A proline at the start of a helix, beside a sheet of mixed hydrophobic and acidic side chains, marked this site on a Nudix hydrolase domain-containing protein from Rhizobiaceae. The binder was a nanobody. All structures and outcomes here were predictions, with no affinity measurements behind them.

Target sequence: MNSDAMTRQPQLASSAIIERDGRYLLVRRANPPSADMYAFPGGRAEPGETPAETALRELAEETGICGREPVLFETYDLVPNHAESRHFLLSVFRVEADSDCDAVASDDAADAGWFTPEEIFALPIPESVRHCVEKLARMRPSIHPSRDALASGTDSDLMDP

Starting nanobody: QVQLVESGGGLVQAGGSLRLSCAASGSIDIIHYAGWYRQAPGKQRELVAAIIRNGGTYYADSVKGRFTISRDNAKNTVYLQMNSLKPGDTAVYYCNLYVLVSGNLEEYWGQGTQVTVSS

Modelled complex:
């Protein structure tokens, strides 16, 4: 990229993976360009935040969950696939939650839920979410291997960092 | 145990340049994320620049075109080249790294290095 790239650079975002009993918390997006897509709770960094701080704040804002012990899981360079999409550098954290901070969905409350990997693969999800869940499923017995066998169309090229 | 060693700060005239370094000591596999933050007295901490593993970079509007973040993976070191410095760049600068160590991504902070830009 050249000097103009400095004026149209990516924005920073973080998301949080919460697991309970083999299920992961996803929220459904209400607004374009990802309207009706499911993703981990997350959003843009505020000035001065570390990626971990962004992940915890957005988790609380979107779901009411008080997260702790964030551990970076993956980073993605989310290059937009059309002119109106935003370019994000995404940091994805695994996050622990206290049992007394149950999920209470934000303004998108009707659309939050806990899903198994199998259920997630049937949802409309960004490729970054697909890659995260595939990686998480490999850390577990038998849920993902048949779905992962020679998945010819991993859209990793669209979401590859 | 990983520790970060920051260097390269100091006093410089407006219009001058400095290069900050943040070297990770110890056995690490890869730097997955690096961010340079700054904080001046009485102000909120500001993210100045960041770089992720695949090379994607971010710059605050206040430093675009003047600062460049880079890394040398062989030396486990992250740099911030600061050109055309202004008095408003005066702050303590901190590096924040997420590094892969024995299969785990771990977060580390430098101790801070003072940059003072005189007019």

Numbering ran sequentially along each chain, not by an antibody scheme. In the starting model, binder Y33 lay against that proline, target P51. Nearby, framework residues Y37 and W109 met target T50, and R45 formed a salt bridge with target E53. CDR3 covered target L72, F73 and F93, while CDR2 reached from target T75 and D77 across to Q9 and L12. Each mutant was compared with its parent, the best design up to that point.

## Y33R + Y98P

Y33 in CDR1 rested on target P51, and Y98 in CDR3 on target L72 and F93. The mutant was predicted to bind far worse, and no reliable pose emerged. Removing both rings probably stripped a hydrophobic patch of its cover, and proline may have distorted CDR3, but the effects could not be separated.

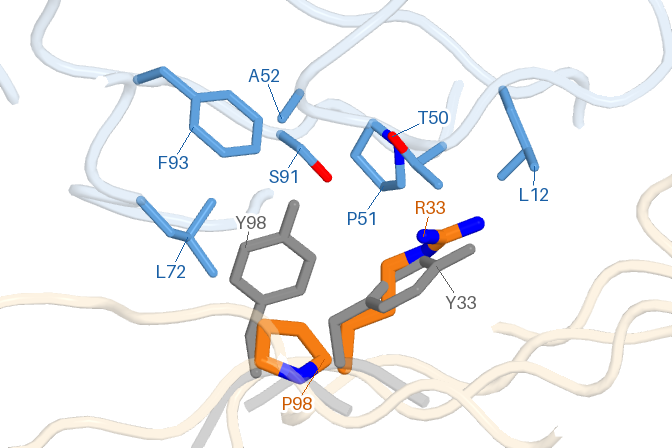
Y33R + Y98P laid onto the parent's pose, with old side chains gray, new ones orange, and target residues including P51, L72 and F93 blue. The close-ups each come from a single predicted structure, whose polar contacts are dashed; the text follows the consensus of the predictions, so the two can differ.

## N104V

N104 in CDR3 had no persistent contact with the target. With valine there, the mutant was level with the parent by the score. Valine found no partner either, which probably explained the indifference, and binder K64 lost its packing against target M6 at no evident cost.

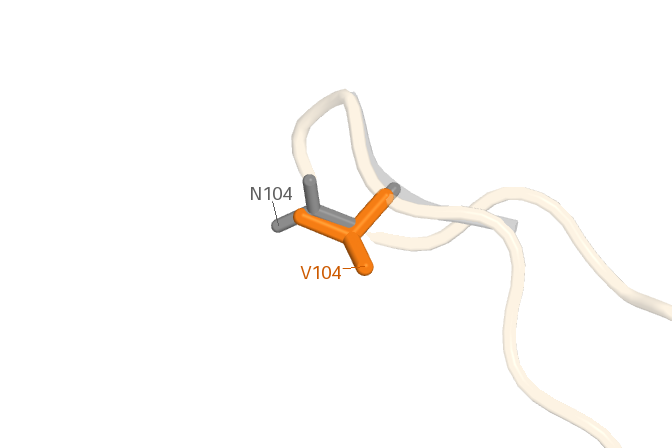
N104V, with no target residue near enough to be drawn.

## H32Q

H32 in CDR1 lay against target E74 and hydrogen-bonded to T75. The mutant was superior by the score and became the parent. Q32 kept the bond to T75 and leaned on target L72 instead of E74, so the flexible amide may have fitted this strand better than a rigid ring. Elsewhere, binder R45 lost its bond to the target G48 backbone, and K64 its packing against M6.

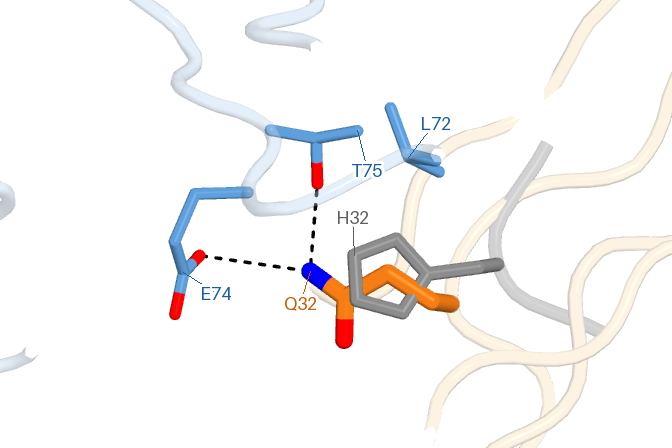
H32Q beside target L72, E74 and T75.

## G56Y

G56 in CDR2 only grazed target D77 and L89. The tyrosine mutant was far inferior by the score and could not be placed with confidence. There may have been too little room for a ring, or the turn may have needed a backbone shape that glycine adopts most easily.

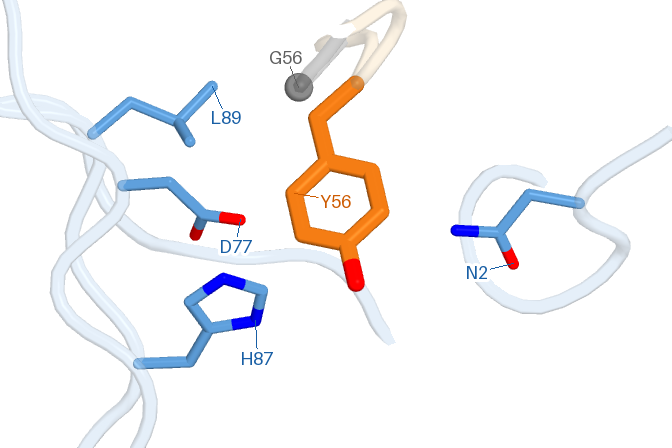
G56Y with target N2, D77, H87 and L89.

## G56W + L105V

G56 sat at the fringe of target D77 and L89, while L105 in CDR3 covered target L72 and F73. Predicted binding was far worse. W56 pressed against target P10, D77, H87 and L89 and hydrogen-bonded to D77, while V105 reached only L72. Binder Q32 lost its bond to T75, and I52 its contact with D77. As with tyrosine, bulk at position 56 plausibly disturbed CDR2 despite the added contacts, although this pair alone could not assign the blame.

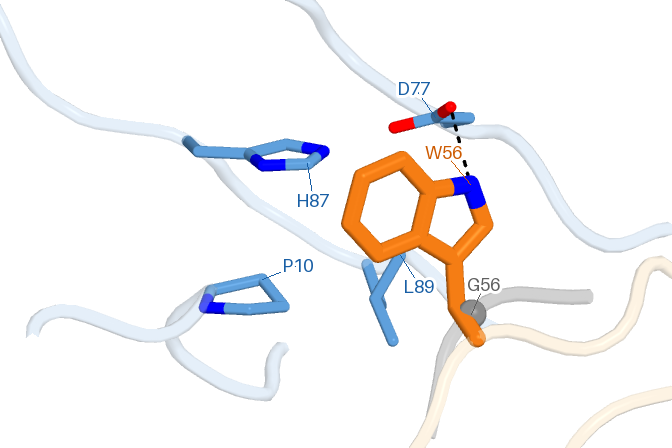
G56W among target P10, D77, H87 and L89.

## N54D

N54 in CDR2 rested against target D77. Replacing it with aspartate left predicted binding about the same. D54 only brushed target T75 and D77, and may have stayed far enough from D77 to limit repulsion between the acids.

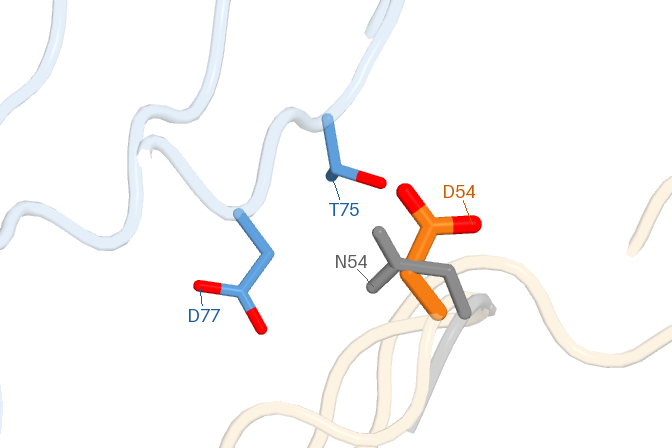
N54D near target T75 and D77.

## L105V

L105, which touched target L72 and F73, was now shortened on its own. The mutant was comparable to the parent by the score. V105 kept L72 but gave up F73, and binder N54 gained a hydrogen bond to target D77. The F73 contact thus looked dispensable, and G56W became the likely cause of the earlier pair's large drop.

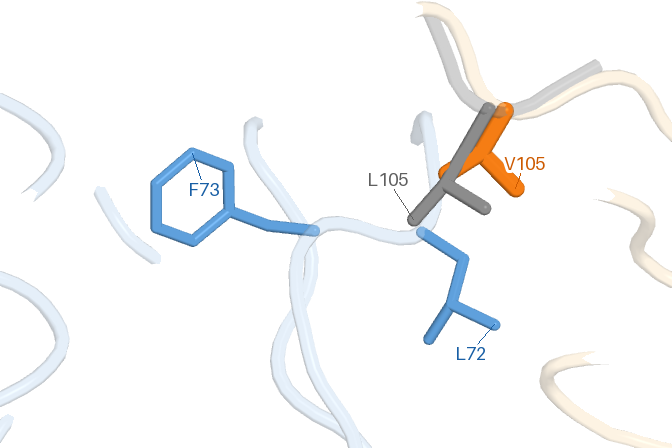
L105V beside target L72 and F73.

## I52V + L105R

I52 in CDR2 nestled among target T75, Y76, D77 and L89, and L105 lay on target L72 and F73. This mutant was predicted to bind worse. V52 retained only L89. R105 lay along target V71 and F73 and bonded to the backbone of L72 and F73, but came close to the positive charge of target K135. Binder Q32 lost its bond to T75, while R45 regained G48 and Y98 reached P51. Thinner packing at position 52, repulsion at 105, or both may have outweighed the gains.

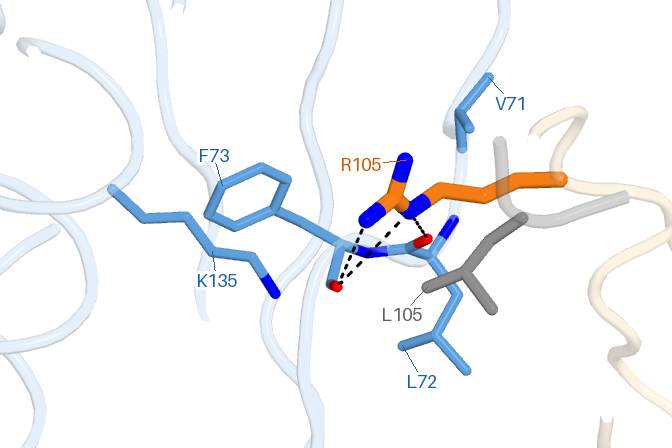
L105R with target V71, L72, F73 and K135.

## I52H + Y58G

Both replacements fell in CDR2, where I52 touched target T75 through D77 and L89, and Y58 covered target Q9 and L12. By the score the mutant was far inferior, and its pose was uncertain. A polar ring in place of isoleucine, together with the loss of a whole side chain, probably undermined this end of the interface, though neither was tested alone.

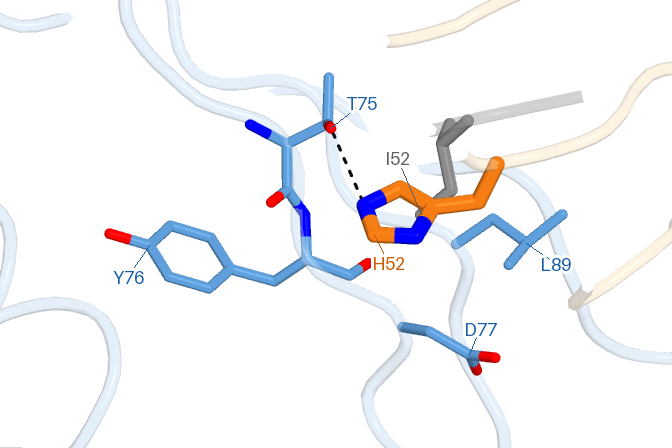
I52H with target T75, Y76, D77 and L89.

## R53N

R53 in CDR2 made only glancing contact with target T75. The asparagine mutant was predicted to bind about as well as the parent. N53 was just as marginal to T75, suggesting that arginine's length and charge had contributed little.

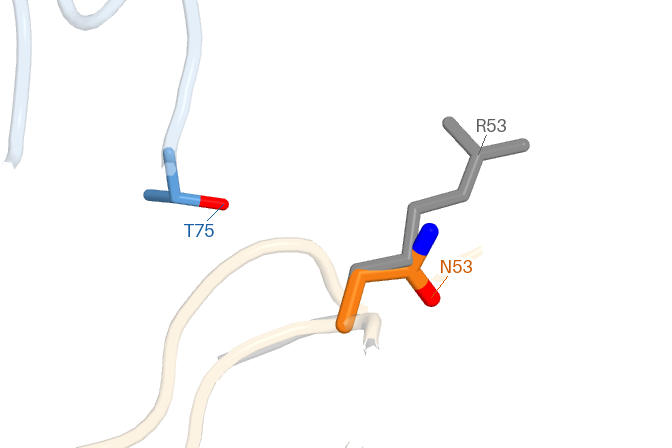
R53N near target T75.

## N54S + L105T

N54 lay against target D77, and L105 against target L72 and F73. The mutant was predicted to bind better, and both replacements joined H32Q in the parent. S54 scarcely reached D77, whereas T105 both touched L72 and hydrogen-bonded to its backbone. Binder Y37 and R45 gained bonds to the backbone of target E49 and G48, respectively, and Y98 reached P51, although Q32 lost its bond to T75.

Threonine has roughly the shape of the tolerated valine but adds a hydroxyl, so it could bond to the strand without arginine's charge. That was a plausible source of the gain, but neither replacement was isolated.

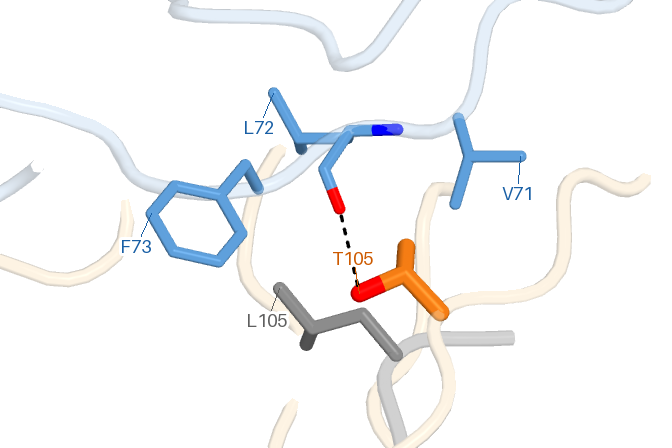
L105T beside target V71, L72 and F73.

## Y33F + N104V

Y33 sat on target P51, while N104 had no lasting partner. The score did not meaningfully separate this mutant from the new parent. F33 still sat on P51 and V104 remained unengaged, suggesting that the ring at position 33 could do its job without the hydroxyl.

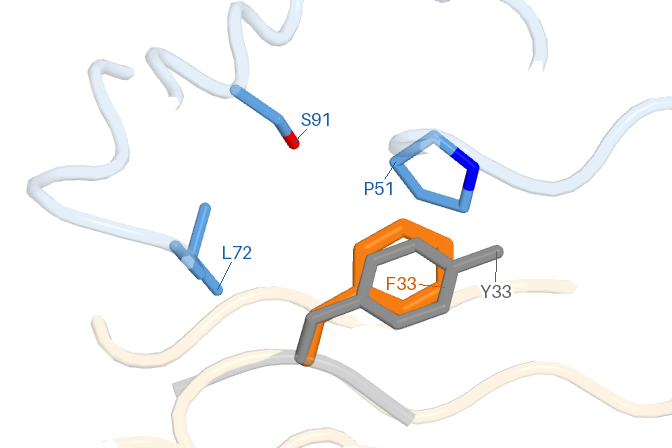
Y33F with target P51, L72 and S91.

## Y58V + Y59N

In CDR2, Y58 covered target Q9 and L12, and the backbone of Y59 hydrogen-bonded to Q9. Predicted binding was essentially unchanged. V58 met target P10 and L12, binder A50 also reached L12, and N59 preserved the backbone bond. A smaller hydrophobic side chain apparently sufficed at 58, and the bond at 59 did not require tyrosine.

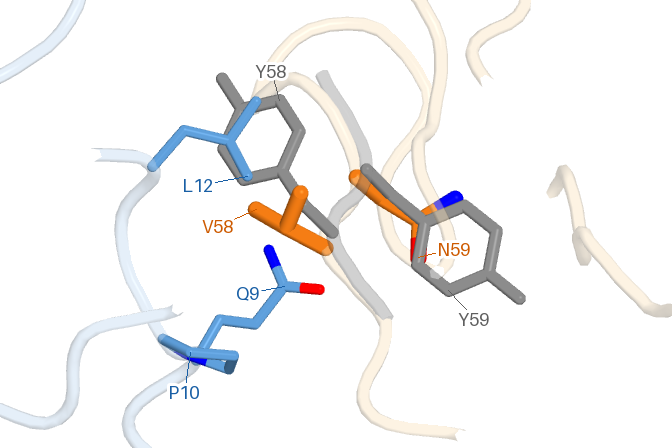
Y58V + Y59N near target Q9, P10 and L12.

## Y33G + Y98H

Y33 touched target P51, and Y98 now spanned target P51, L72 and F93. The mutant proved far inferior by the score, with no dependable pose. Glycine removed one ring, and histidine made the other smaller and more polar. As with Y33R + Y98P, lost hydrophobic packing was the likely cause, but each position's share remained unknown.

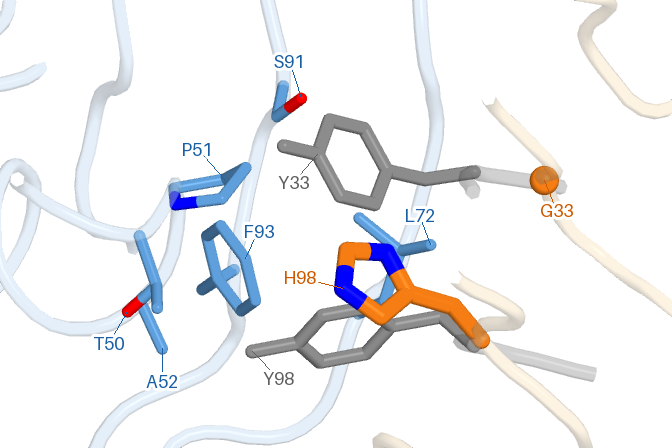
Y33G + Y98H with target residues including P51, L72 and F93.

## I52L

In this parent, I52 contacted target T75, D77 and L89. Its isomer leucine was equivalent by the score. L52 held T75 and L89 but not D77, and binder K64 picked up packing against target Q9. Keeping the hydrophobic volume seemed to matter more than the position of the branch.

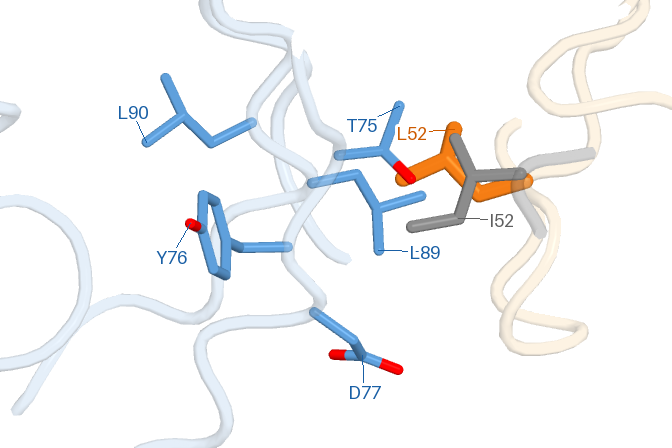
I52L among target T75, Y76, D77, L89 and L90.

## R53S

R53, still only skimming target T75, was replaced with serine. Predicted binding stayed about where it was. S53 formed a hydrogen bond to T75, which may have merely replaced a bond to water and so brought no net benefit.

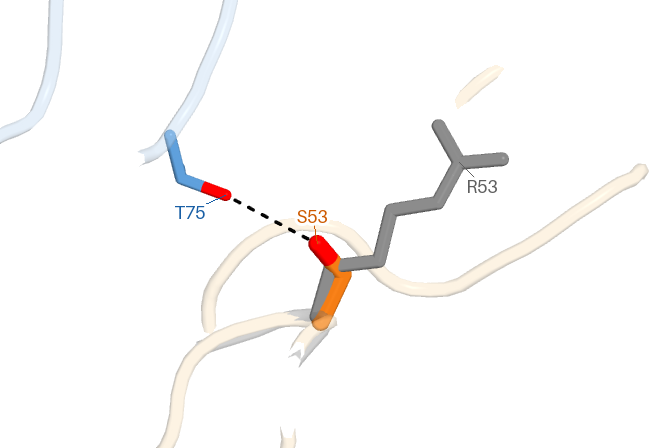
R53S beside target T75.

## Y58F + Y59I

Y58 lay over target Q9 and L12, with Y59 bonded through its backbone to Q9. The mutant was on a par with the parent by the score. F58 and I59 reproduced those contacts, again suggesting that neither the hydroxyl at 58 nor the ring at 59 was needed.

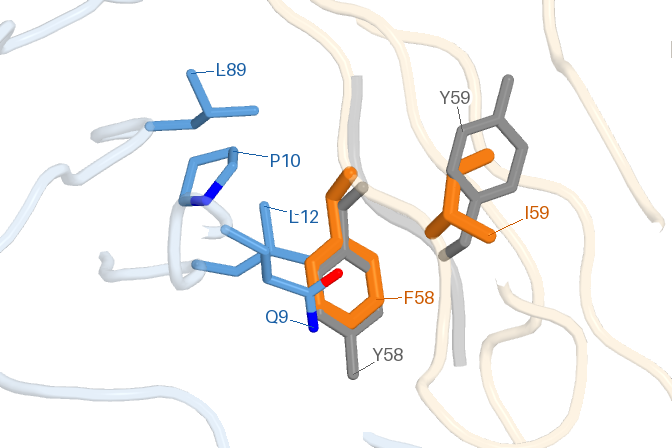
Y58F + Y59I with target Q9, P10, L12 and L89.

## S54D

S54 had only faint contact with target D77. The aspartate mutant was predicted to bind much like the parent, and D54 merely grazed target T75. Aspartate had now matched both asparagine and serine here, which pointed indirectly to L105T as the more useful half of N54S + L105T.

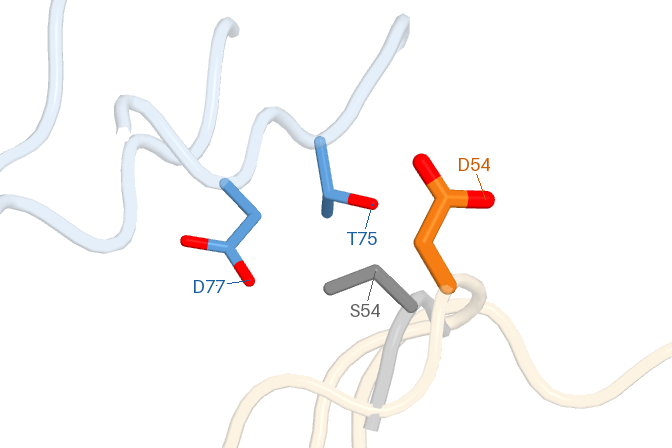
S54D near target T75 and D77.

## The resulting design

The best design carried H32Q + N54S + L105T. It was predicted to bind far better than the starting nanobody, and its interface was modelled with confidence.

Final sequence: QVQLVESGGGLVQAGGSLRLSCAASGSIDIIQYAGWYRQAPGKQRELVAAIIRSGGTYYADSVKGRFTISRDNAKNTVYLQMNSLKPGDTAVYYCNLYVLVSGNTEEYWGQGTQVTVSS

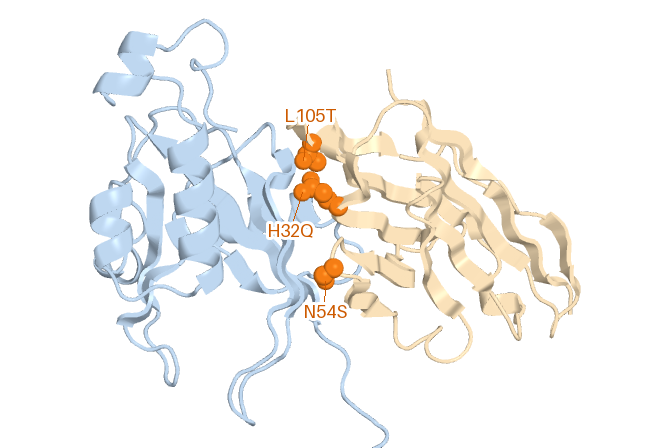
The whole final complex, with the target pale blue, the binder pale orange, and the side chains of H32Q + N54S + L105T as orange spheres.

The predictions favored aromatic cover for target P51, L72 and F93, supplied by binder Y98 and by tyrosine or phenylalanine at 33. Around target L72 they favored uncharged polar side chains that could also pack: glutamine at 32 and, probably, threonine at 105 with its bond to the backbone. In CDR2 they supported isoleucine or leucine at 52, glycine at 56, and a hydrophobic residue at 58 against target L12. Framework Y37, R45 and W109 engaged the target stretch from G48 to E53 but were never varied. Binder positions 53, 54, 59 and 104 tolerated the replacements tried.

The predictions argued against bulky rings at 56 and against giving up the six-membered rings at 33 and 98 together. They also disfavored I52H + Y58G and I52V + L105R, which made reduced CDR2 packing and positive charge near target K135 reasons for caution. Extra contacts alone did not ensure better predicted binding.